Reading an antibody interface, one trial at a time

The target is a DUF3012 domain-containing protein from Crocinitomicaceae, or possibly one domain of it: MKKVILIAAVSMLALASCKKDYTCECTIDSEVYTYELKDVKKSDAKDACDAVGASWILAGGSCDFN

The starting binder is an antibody Fv: VH: EVQLVESGGGLVQPGGSLRLSCEASEITLSDYNLNWVRQAPGKGLEWVSIINVDGLTYYADSVKGRFTISRDNSKNTMYLQMNSLRAEDTAVYYCARYRGRIGLDFWGQGTLVTVSS VL: QSVLTQPPSVSAAPGQKVTISCSGSSSNTGFIFVSWYQQLPGTAPKLLIYDTKRYSSGIPDRFSGSKSGTSATLGITGLQTGDEADYYCGTFDFVNPRTVFGGGTKLTVL

The two are predicted to dock like this:
């Protein structure tokens, strides 16, 4: 059975004040690809970049969150 | 010349098990990301599983929990253990080398698995 | 989920040109690296094109690839009867880590 990690609730004020644009830069064979993560919370953007990064590692690349 | 040779296919009843092998020559399999791809008779290509150089594995949803990909570096051989086989698993199974942006650049000739009563 | 769509069939006369399209469902999956595979009758698939380049010098220069946005195209000029095959596009899905293939296109040379 899969376990879902419980995430602590964040207040509405904190959520509204934390949204910005972020980038996830992924590299393979010296080529760089950029995912733009617009108007999102930093924690959500980092989580998305980490998930995509795991996929890039499987393909032979890597990603950096900015 | 690089060769990938699959074996272990055959006729099996539903619920049965088979283990497929993919033996390589002229390359060291532990250096590459390796895949199983299947093709049901008269149908298109369907990705099944990958094992990366670090031993991480991923599976198609249709086979997850029933199939296990593995590698024996001392024999330069990749395996697919197939359990709880179903009629819809009937296909030619190919092993293939994944090269990142290049894709699947070497393929074996395939081995036929038939799941039938 | 990334779904690659190809026409089920195309046909043209010997010496003519044909294009085979491949389109995806999302720009953040599946179209970073697109490859084309040829499967001659009764044989295993083989890699023809990765991204926009021929895999090797053994692939005739009448095979070509292009990519724009979430769409890719295989072009074949100077068609020969030996080109009759199934053609598949494929890519890697970075959101759900796996190789995804198009449904395949059967090329008939009339």
């Amino acid at each position: 059975m899969k376990k879902v990690i419980l995430i602590a609730a964040v207040s509405m004020l904190a959520l509204a004040s934390c949204k910005k644009d972020y980038t996830c830069e992924c590299t393979i064979d010296s080529e760089v690809y950029t995912y733009e993560l617009k108007d999102v919370k930093k924690s959500d953007a980092k989580d998305a970049c980490d998930a995509v990064g795991a996929s890039w590692i499987l393909a032979g690349g890597s990603c950096d969150f900015n | 010349e690089v060769q990938l040779v699959e074996s272990g296919g055959g006729l099996v009843q539903p619920g049965g098990s088979l283990r497929l092998s993919c033996e390589a020559s002229e390359i060291t399999l532990s250096d590459y990301n390796l895949n199983w791809v299947r093709q049901a008779p008269g149908k298109g290509l369907e990705w099944v599983s990958i094992i990366n150089v670090d031993g991480l594995t991923y599976y198609a949803d249709s086979v997850k929990g029933r199939f296990t990909i593995s590698r024996d570096n001392s024999k330069n051989t990749m395996y697919l253990q197939m359990n709880s086989l179903r009629a819809e698993d009937t296909a030619v199974y190919y092993c293939a080398r994944y090269r990142g942006r290049i894709g699947l650049d070497f393929w074996g000739q395939g081995t036929l698995v038939t799941v039938s009563s | 989920q990334s779904v690659l769509t190809q026409p089920p069939s195309v046909s043209a006369a010997p010496g003519q040109k044909v294009t085979i399209s491949c389109s995806g469902s999302s720009s953040n999956t599946g179209f970073i690296f697109v490859s084309w595979y040829q499967q001659l009758p009764g044989t295993a698939p083989k890699l023809l094109i990765y991204d926009t380049k021929r895999y090797s010098s053994g692939i005739p220069d009448r095979f070509s690839g292009s990519k724009s946005g979430t769409s890719a195209t295989l072009g074949i000029t100077g068609l020969q009867t030996g080109d009759e095959a199934d053609y598949y596009c494929g890519t890697f899905d970075f959101v759900n880590p796996r190789t995804v293939f198009g449904g395949g296109t059967k090329l008939t040379v009339l």

Binder residues carry H: for the heavy chain or L: for the light, numbered sequentially along each chain. Target residues have no prefix. The site includes helical residues Val52 and Ser55 to Ala59, strand residues Lys3, Ile28, Glu31, Tyr33 and Tyr35, and loop residues Asp29 and Gly60.

Every structure and outcome here is computed, and none has been checked by experiment. Each trial modifies the best design so far, called the template. The first template has no reliably predicted position on the target.

Is a variant with H:Ile50Leu and H:Tyr58Phe in CDR-H2 and L:Phe94Pro in CDR-L3 predicted to bind worse than the template?

Result: Yes, worse. Proline removes an aromatic ring and constrains the backbone, but neither design docks convincingly, so contacts cannot explain the difference.

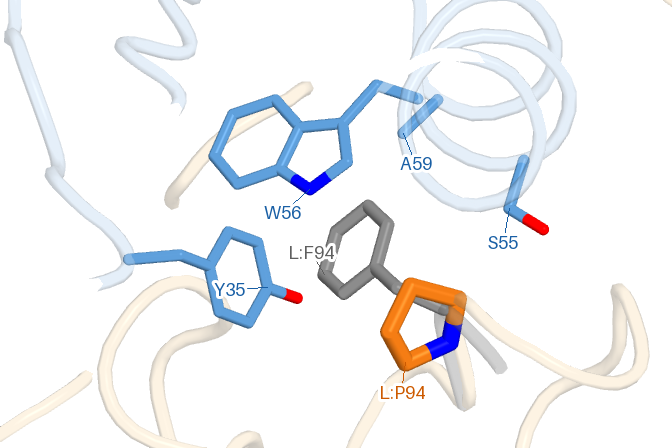
L:Phe94Pro near target Tyr35, Ser55, Trp56 and Ala59, with the old side chain gray, the new one orange and target residues blue. In every panel, a dashed line is a polar contact in that particular model; only those that persist from model to model count as bonds in the text.

If H:Arg101Leu went into CDR-H3, would the modelled complex be more or less stable?

Result: Less stable. The loop's positive charge at this position may be useful, though without a dependable pose we cannot name a partner for it.

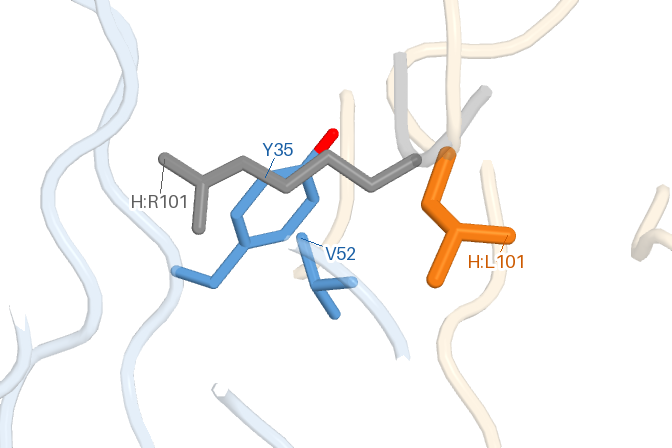
H:Arg101Leu with target Tyr35 and Val52, the old binder overlaid on the new pose.

With H:Asn33Phe in CDR-H1, L:Phe33Leu in CDR-L1 and L:Phe94Ser, would the binder be expected to hold on more firmly?

Result: No, less firmly. The heavy chain gains a ring and the light chain gives up two. Placement stays uncertain, leaving the cause open.

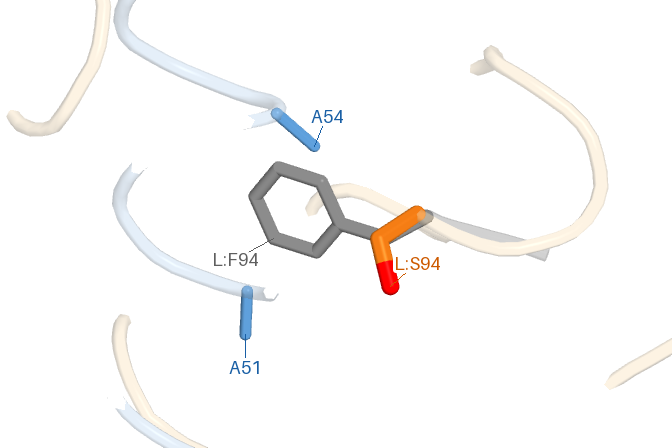
L:Phe94Ser with target Ala51 and Ala54, the old binder overlaid on the new pose.

Is predicted binding worse with H:Asn33Ile, H:Leu56Asp in CDR-H2 and L:Pro97Ala in CDR-L3?

Result: No, it is better, and a credible pose emerges. H:Ile33 rests against Leu58, L:Ala97 grazes Ser55 and Leu58, and H:Asp56 makes no lasting contact. Isoleucine may offer Leu58 a well-sized nonpolar partner, and removing proline may free the loop, but we cannot divide the credit. All three replacements enter the template.

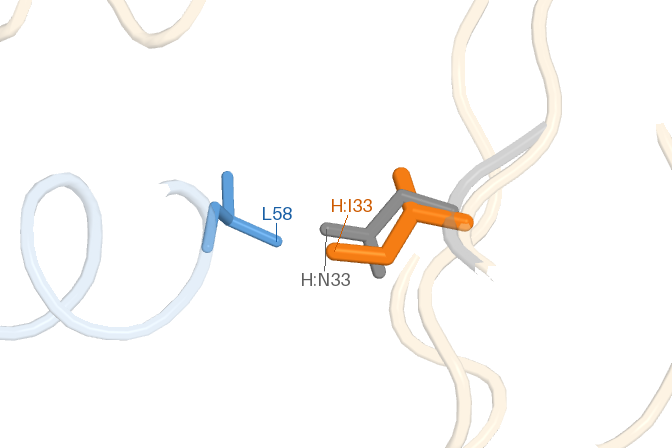
H:Asn33Ile beside target Leu58, the old binder overlaid on the new pose.

Would H:Tyr98Ser, in CDR-H3, make the predicted complex more or less stable?

Result: Less stable. The tyrosine lies against Leu58 and Ala59, and with serine the pose becomes unreliable. A small polar side chain probably cannot cover this nonpolar patch as a ring does.

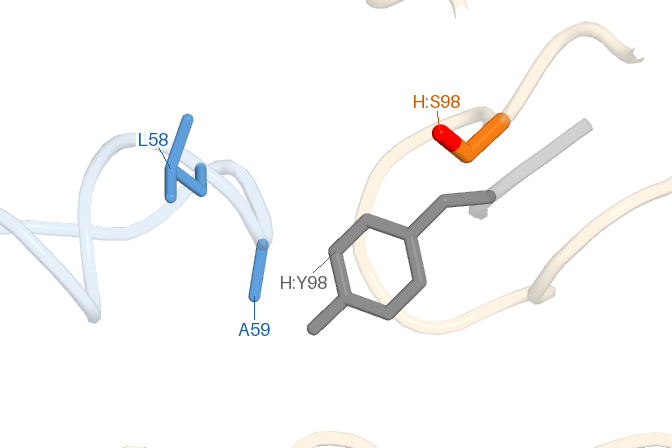
H:Tyr98Ser beside target Leu58 and Ala59.

Would L:Ile32Lys and L:Phe33Tyr in CDR-L1, together with L:Phe94Asp, give a firmer predicted hold?

Result: No, a far weaker one, with no trustworthy pose. In the template, L:Ile32 contacts Leu6, Tyr33 and Trp56, and L:Phe33 contacts Ile28 and Tyr33. L:Phe94 sits against Ser55, Trp56 and Ala59, its backbone hydrogen-bonded to Ser55. Putting charges on this largely hydrophobic surface is probably costly, since they must shed water to fit.

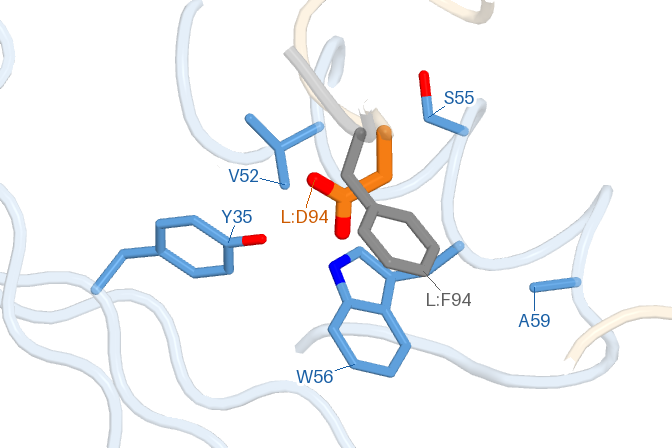
L:Phe94Asp near target Tyr35, Val52, Ser55, Trp56 and Ala59, the variant overlaid on the earlier pose.

Is the variant carrying L:Phe33Val, L:Phe94Asn and L:Val95Leu a worse binder in the model?

Result: Yes, far worse, and its placement is uncertain. L:Val95, in CDR-L3, only brushes Val52, so the likelier cause is losing the rings that cover Ile28, Tyr33 and Trp56.

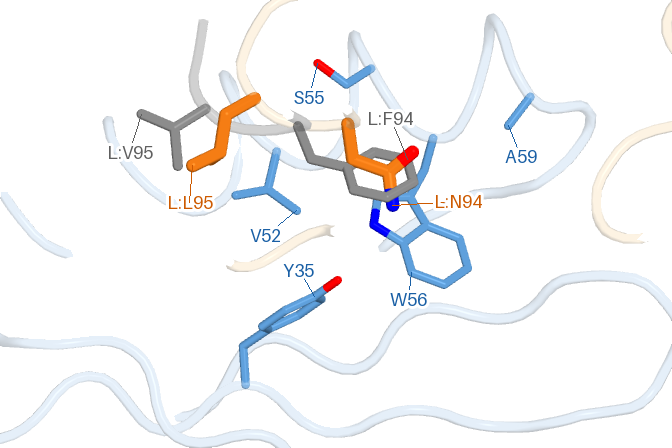
L:Phe94Asn and L:Val95Leu near target Tyr35, Val52, Ser55, Trp56 and Ala59.

If we introduced H:Ile33Ser, L:Asp51Tyr in CDR-L2 and L:Phe94Leu, would computed stability rise or fall?

Result: It falls sharply, and no clear pose survives. L:Asp51 has no steady partner to lose. Serine gives up the nonpolar surface facing Leu58, and leucine lacks the flat ring facing Trp56. Either could matter.

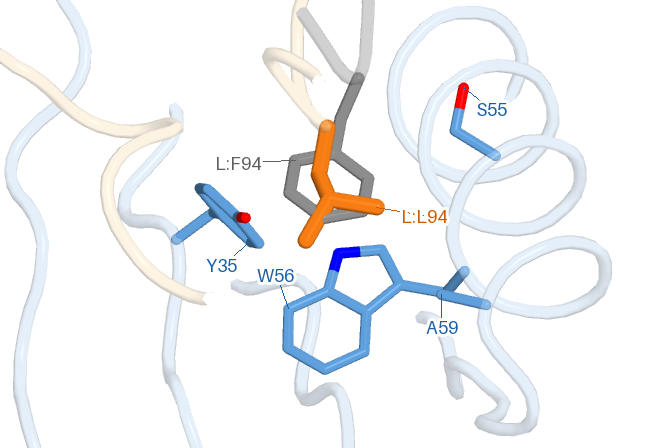
L:Phe94Leu near target Tyr35, Ser55, Trp56 and Ala59.

With H:Tyr98Phe, L:Phe33Tyr and L:Phe92Leu in CDR-L3, should we expect a firmer hold?

Result: No, a much weaker one, without a settled pose. The replacements remove a hydroxyl near Leu58 and Ala59, add one near Ile28 and Tyr33, and shrink a residue that just reaches Ser55 and Leu58. The contacts do not single out a cause, though L:Tyr33 has now appeared in two large losses.

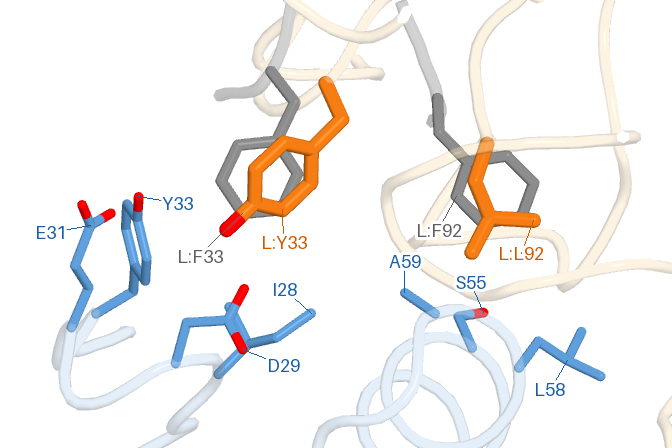
L:Phe33Tyr and L:Phe92Leu near target Ile28, Tyr33, Ser55, Leu58 and Ala59.

Is L:Phe92Trp alone predicted to bind worse than the template?

Result: No, better. Where phenylalanine only skims Ser55 and Leu58, tryptophan presses against Leu58 and Ala59 and hydrogen-bonds to both the backbone and side chain of Ser55. Its broader ring and donor NH plausibly suit a helix that offers nonpolar surface beside polar atoms.

The pose shifts too. The L:Asp93 backbone bonds to Ser55, L:Val95 reaches Tyr35, and L:Phe94 trades packing on Ser55 for Ile28, while H:Arg101 loses a salt bridge to Glu31. L:Trp92 joins the template.

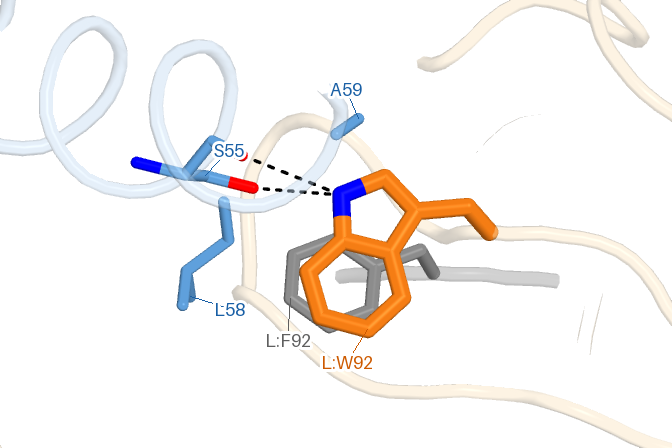
L:Phe92Trp beside target Ser55, Leu58 and Ala59.

Would H:Tyr58Ala, H:Arg101Lys and L:Val95Ile leave the modelled complex more or less stable?

Result: More stable. H:Ala58 still contacts Leu58 despite its size. Where arginine forms a salt bridge with Asp29, H:Lys101 forms one with Glu31, while lying against Asp29 and bonding to it through its own backbone. The longer L:Ile95 keeps Tyr35 and adds Val52.

The binder moves again. H:Ile33 switches from Leu58 to Ala59, H:Ile50 meets Leu58, and H:Asn52 bonds to the Ile57 backbone, while L:Trp92 loses its bond to the Ser55 side chain. Removing the tyrosine may let CDR-H2 approach, but the gain belongs to the set, which is carried forward.

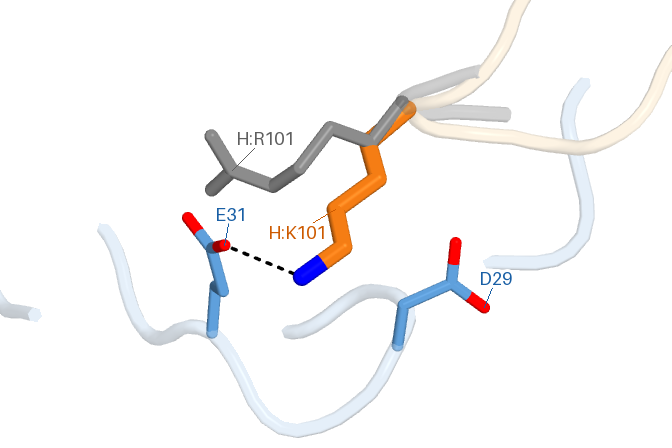
H:Arg101Lys with target Asp29 and Glu31, the old binder overlaid on the new pose.

Would H:Val53Thr in CDR-H2, H:Tyr98Phe and L:Thr29Ser in CDR-L1 tighten the predicted hold?

Result: No, it is about as firm as before. Position H:53 has no steady contact either way. L:Ser29 picks up Ile5, which threonine does not, while H:Lys101 stops packing against Asp29. H:Phe98 keeps tyrosine's contact with Ala59, suggesting the hydroxyl matters little here. The template stays.

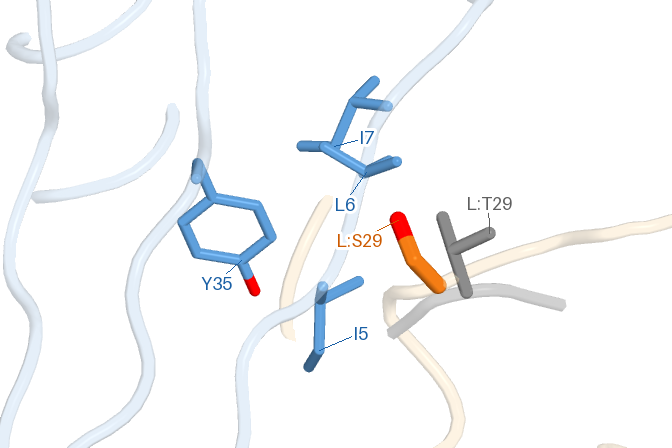
L:Thr29Ser near target Ile5, Leu6, Ile7 and Tyr35.

Is computed binding worse with H:Thr57Lys and H:Ala58Phe in CDR-H2 and H:Gly100Tyr in CDR-H3?

Result: Yes, far worse, and the pose is no longer dependable. H:Thr57 and H:Ala58 lie by Leu58, and H:Gly100 lightly touches Ile28, Asp29 and Ala59. All three grow, so crowding is a reasonable guess.

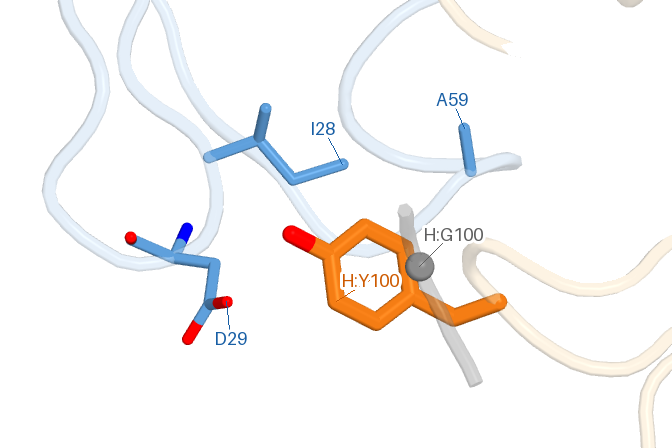
H:Gly100Tyr near target Ile28, Asp29 and Ala59.

If H:Ile33Val, L:Phe94Ile and L:Ile95Leu went in, would the predicted complex be more or less stable?

Result: Much less stable. H:Val33 only grazes Leu58, Ala59 and Gly60, where isoleucine packs against Ala59. L:Ile94 keeps Trp56 and the backbone bond to Ser55 and gains Val52, but loses Ile28 and Ala59. L:Leu95 loses both Tyr35 and Val52. Elsewhere, contacts are reshuffled, and H:Lys101 loosens from Asp29. Every replacement is hydrophobic, so shape and reach appear to matter as well.

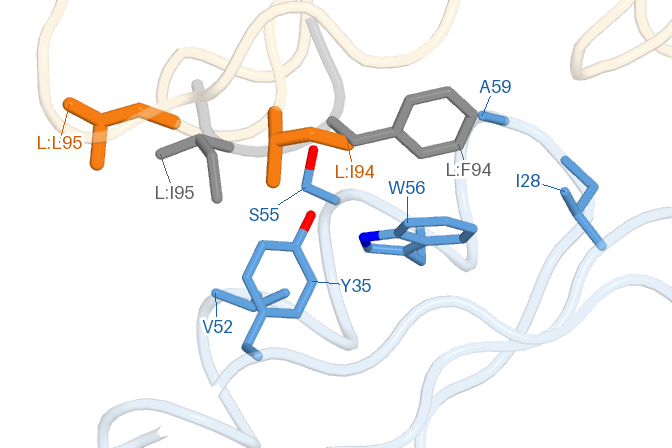
L:Phe94Ile and L:Ile95Leu near target Ile28, Tyr35, Val52, Ser55, Trp56 and Ala59.

Would the modelled binder hold on more firmly with H:Asn52Arg in CDR-H2, L:Ile32Ser and L:Ile95Arg?

Result: No, far less firmly, with no convincing pose. H:Asn52 bonds to the Ile57 backbone and contacts Leu58, a short reach that arginine probably overshoots. Serine and arginine also seem poor substitutes for the isoleucines covering Tyr33 and Trp56, and Tyr35 and Val52.

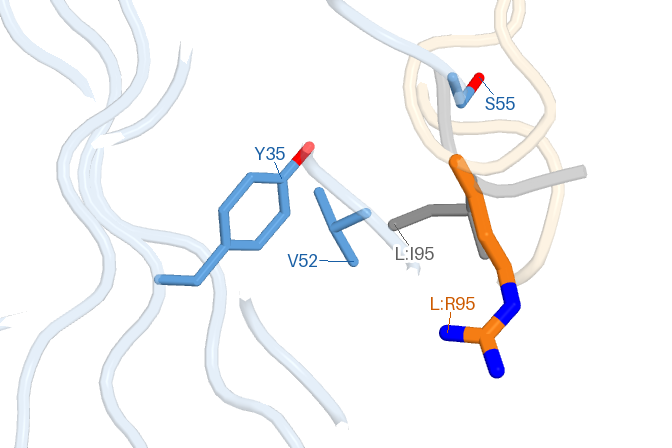
L:Ile95Arg near target Tyr35, Val52 and Ser55, the variant overlaid on the earlier pose.

Is a variant with H:Gly100Val, L:Thr29Val and L:Ile95Leu predicted to bind worse?

Result: Yes, worse. H:Val100 turns glycine's light touch on Ile28 into packing, and position L:29 still has no steady partner. L:Leu95 keeps Tyr35 but again misses Val52. H:Lys101 swaps its backbone bond to Asp29 for a salt bridge, and L:Trp92 regains the Ser55 side chain. The new contacts apparently do not offset the lost ones, or perhaps the loss of glycine's flexibility.

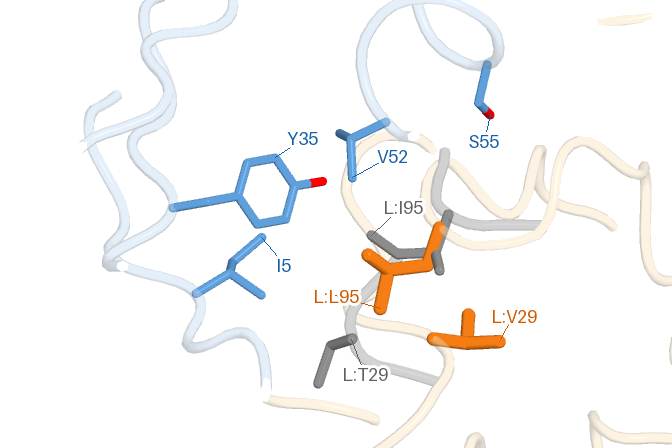
L:Ile95Leu and L:Thr29Val near target Ile5, Tyr35, Val52 and Ser55.

Would H:Thr57Val make the computed complex more or less stable?

Result: About equally stable. These similarly shaped side chains both just brush Leu58, so exchanging a hydroxyl for a methyl seems to matter little. The template stays.

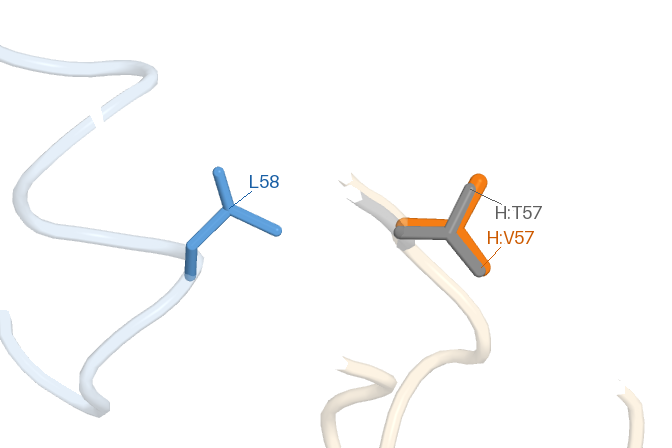
H:Thr57Val beside target Leu58.

The best design overall carries H:Asn33Ile, H:Leu56Asp, H:Tyr58Ala, H:Arg101Lys, L:Phe92Trp, L:Val95Ile and L:Pro97Ala: VH: EVQLVESGGGLVQPGGSLRLSCEASEITLSDYILNWVRQAPGKGLEWVSIINVDGDTAYADSVKGRFTISRDNSKNTMYLQMNSLRAEDTAVYYCARYRGKIGLDFWGQGTLVTVSS VL: QSVLTQPPSVSAAPGQKVTISCSGSSSNTGFIFVSWYQQLPGTAPKLLIYDTKRYSSGIPDRFSGSKSGTSATLGITGLQTGDEADYYCGTWDFINARTVFGGGTKLTVL

It is predicted to bind far better than the start, though its modelled interface is only moderately certain.

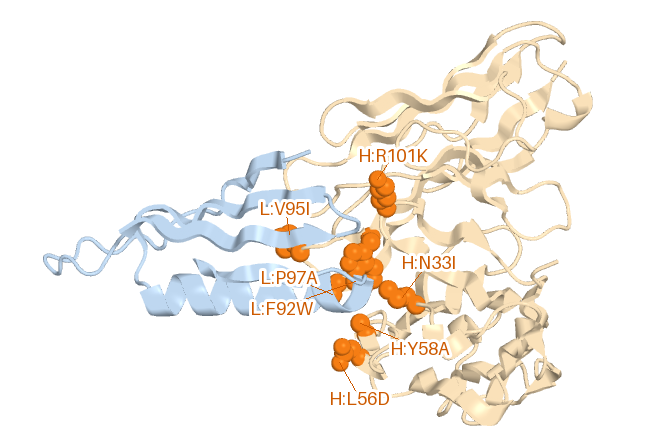
The final complex, with the target pale blue, the binder pale orange and side chains that differ from the start as orange spheres.

What, then, does this target want? The predictions favor close cover of its helix from Ser55 to Ala59. CDR-L3 supplies tryptophan at L:92, the one gain traced to a single replacement, phenylalanine at L:94, and backbone hydrogen bonds to Ser55 from L:93, L:94 and L:97. The heavy chain adds an aromatic ring at H:98, isoleucines at H:33 and H:50, a small side chain at H:58, and asparagine at H:52 for the Ile57 backbone.

Around the helix, the predictions favor nonpolar L:Ile32 against Tyr33 and Trp56, L:Phe33 against Ile28, and L:Ile95 against Tyr35 and Val52, with a positive charge at H:101 facing Asp29 and Glu31. Framework L:Lys67 sits near the like-charged Lys3, a possible liability that remains untested.

They disfavor charged or small polar residues on the hydrophobic contacts, losing the rings at H:98, L:33 or L:94, leucine at L:95, and added bulk at H:58 or H:100. Most of these warnings come from combined replacements, so each is less certain on its own.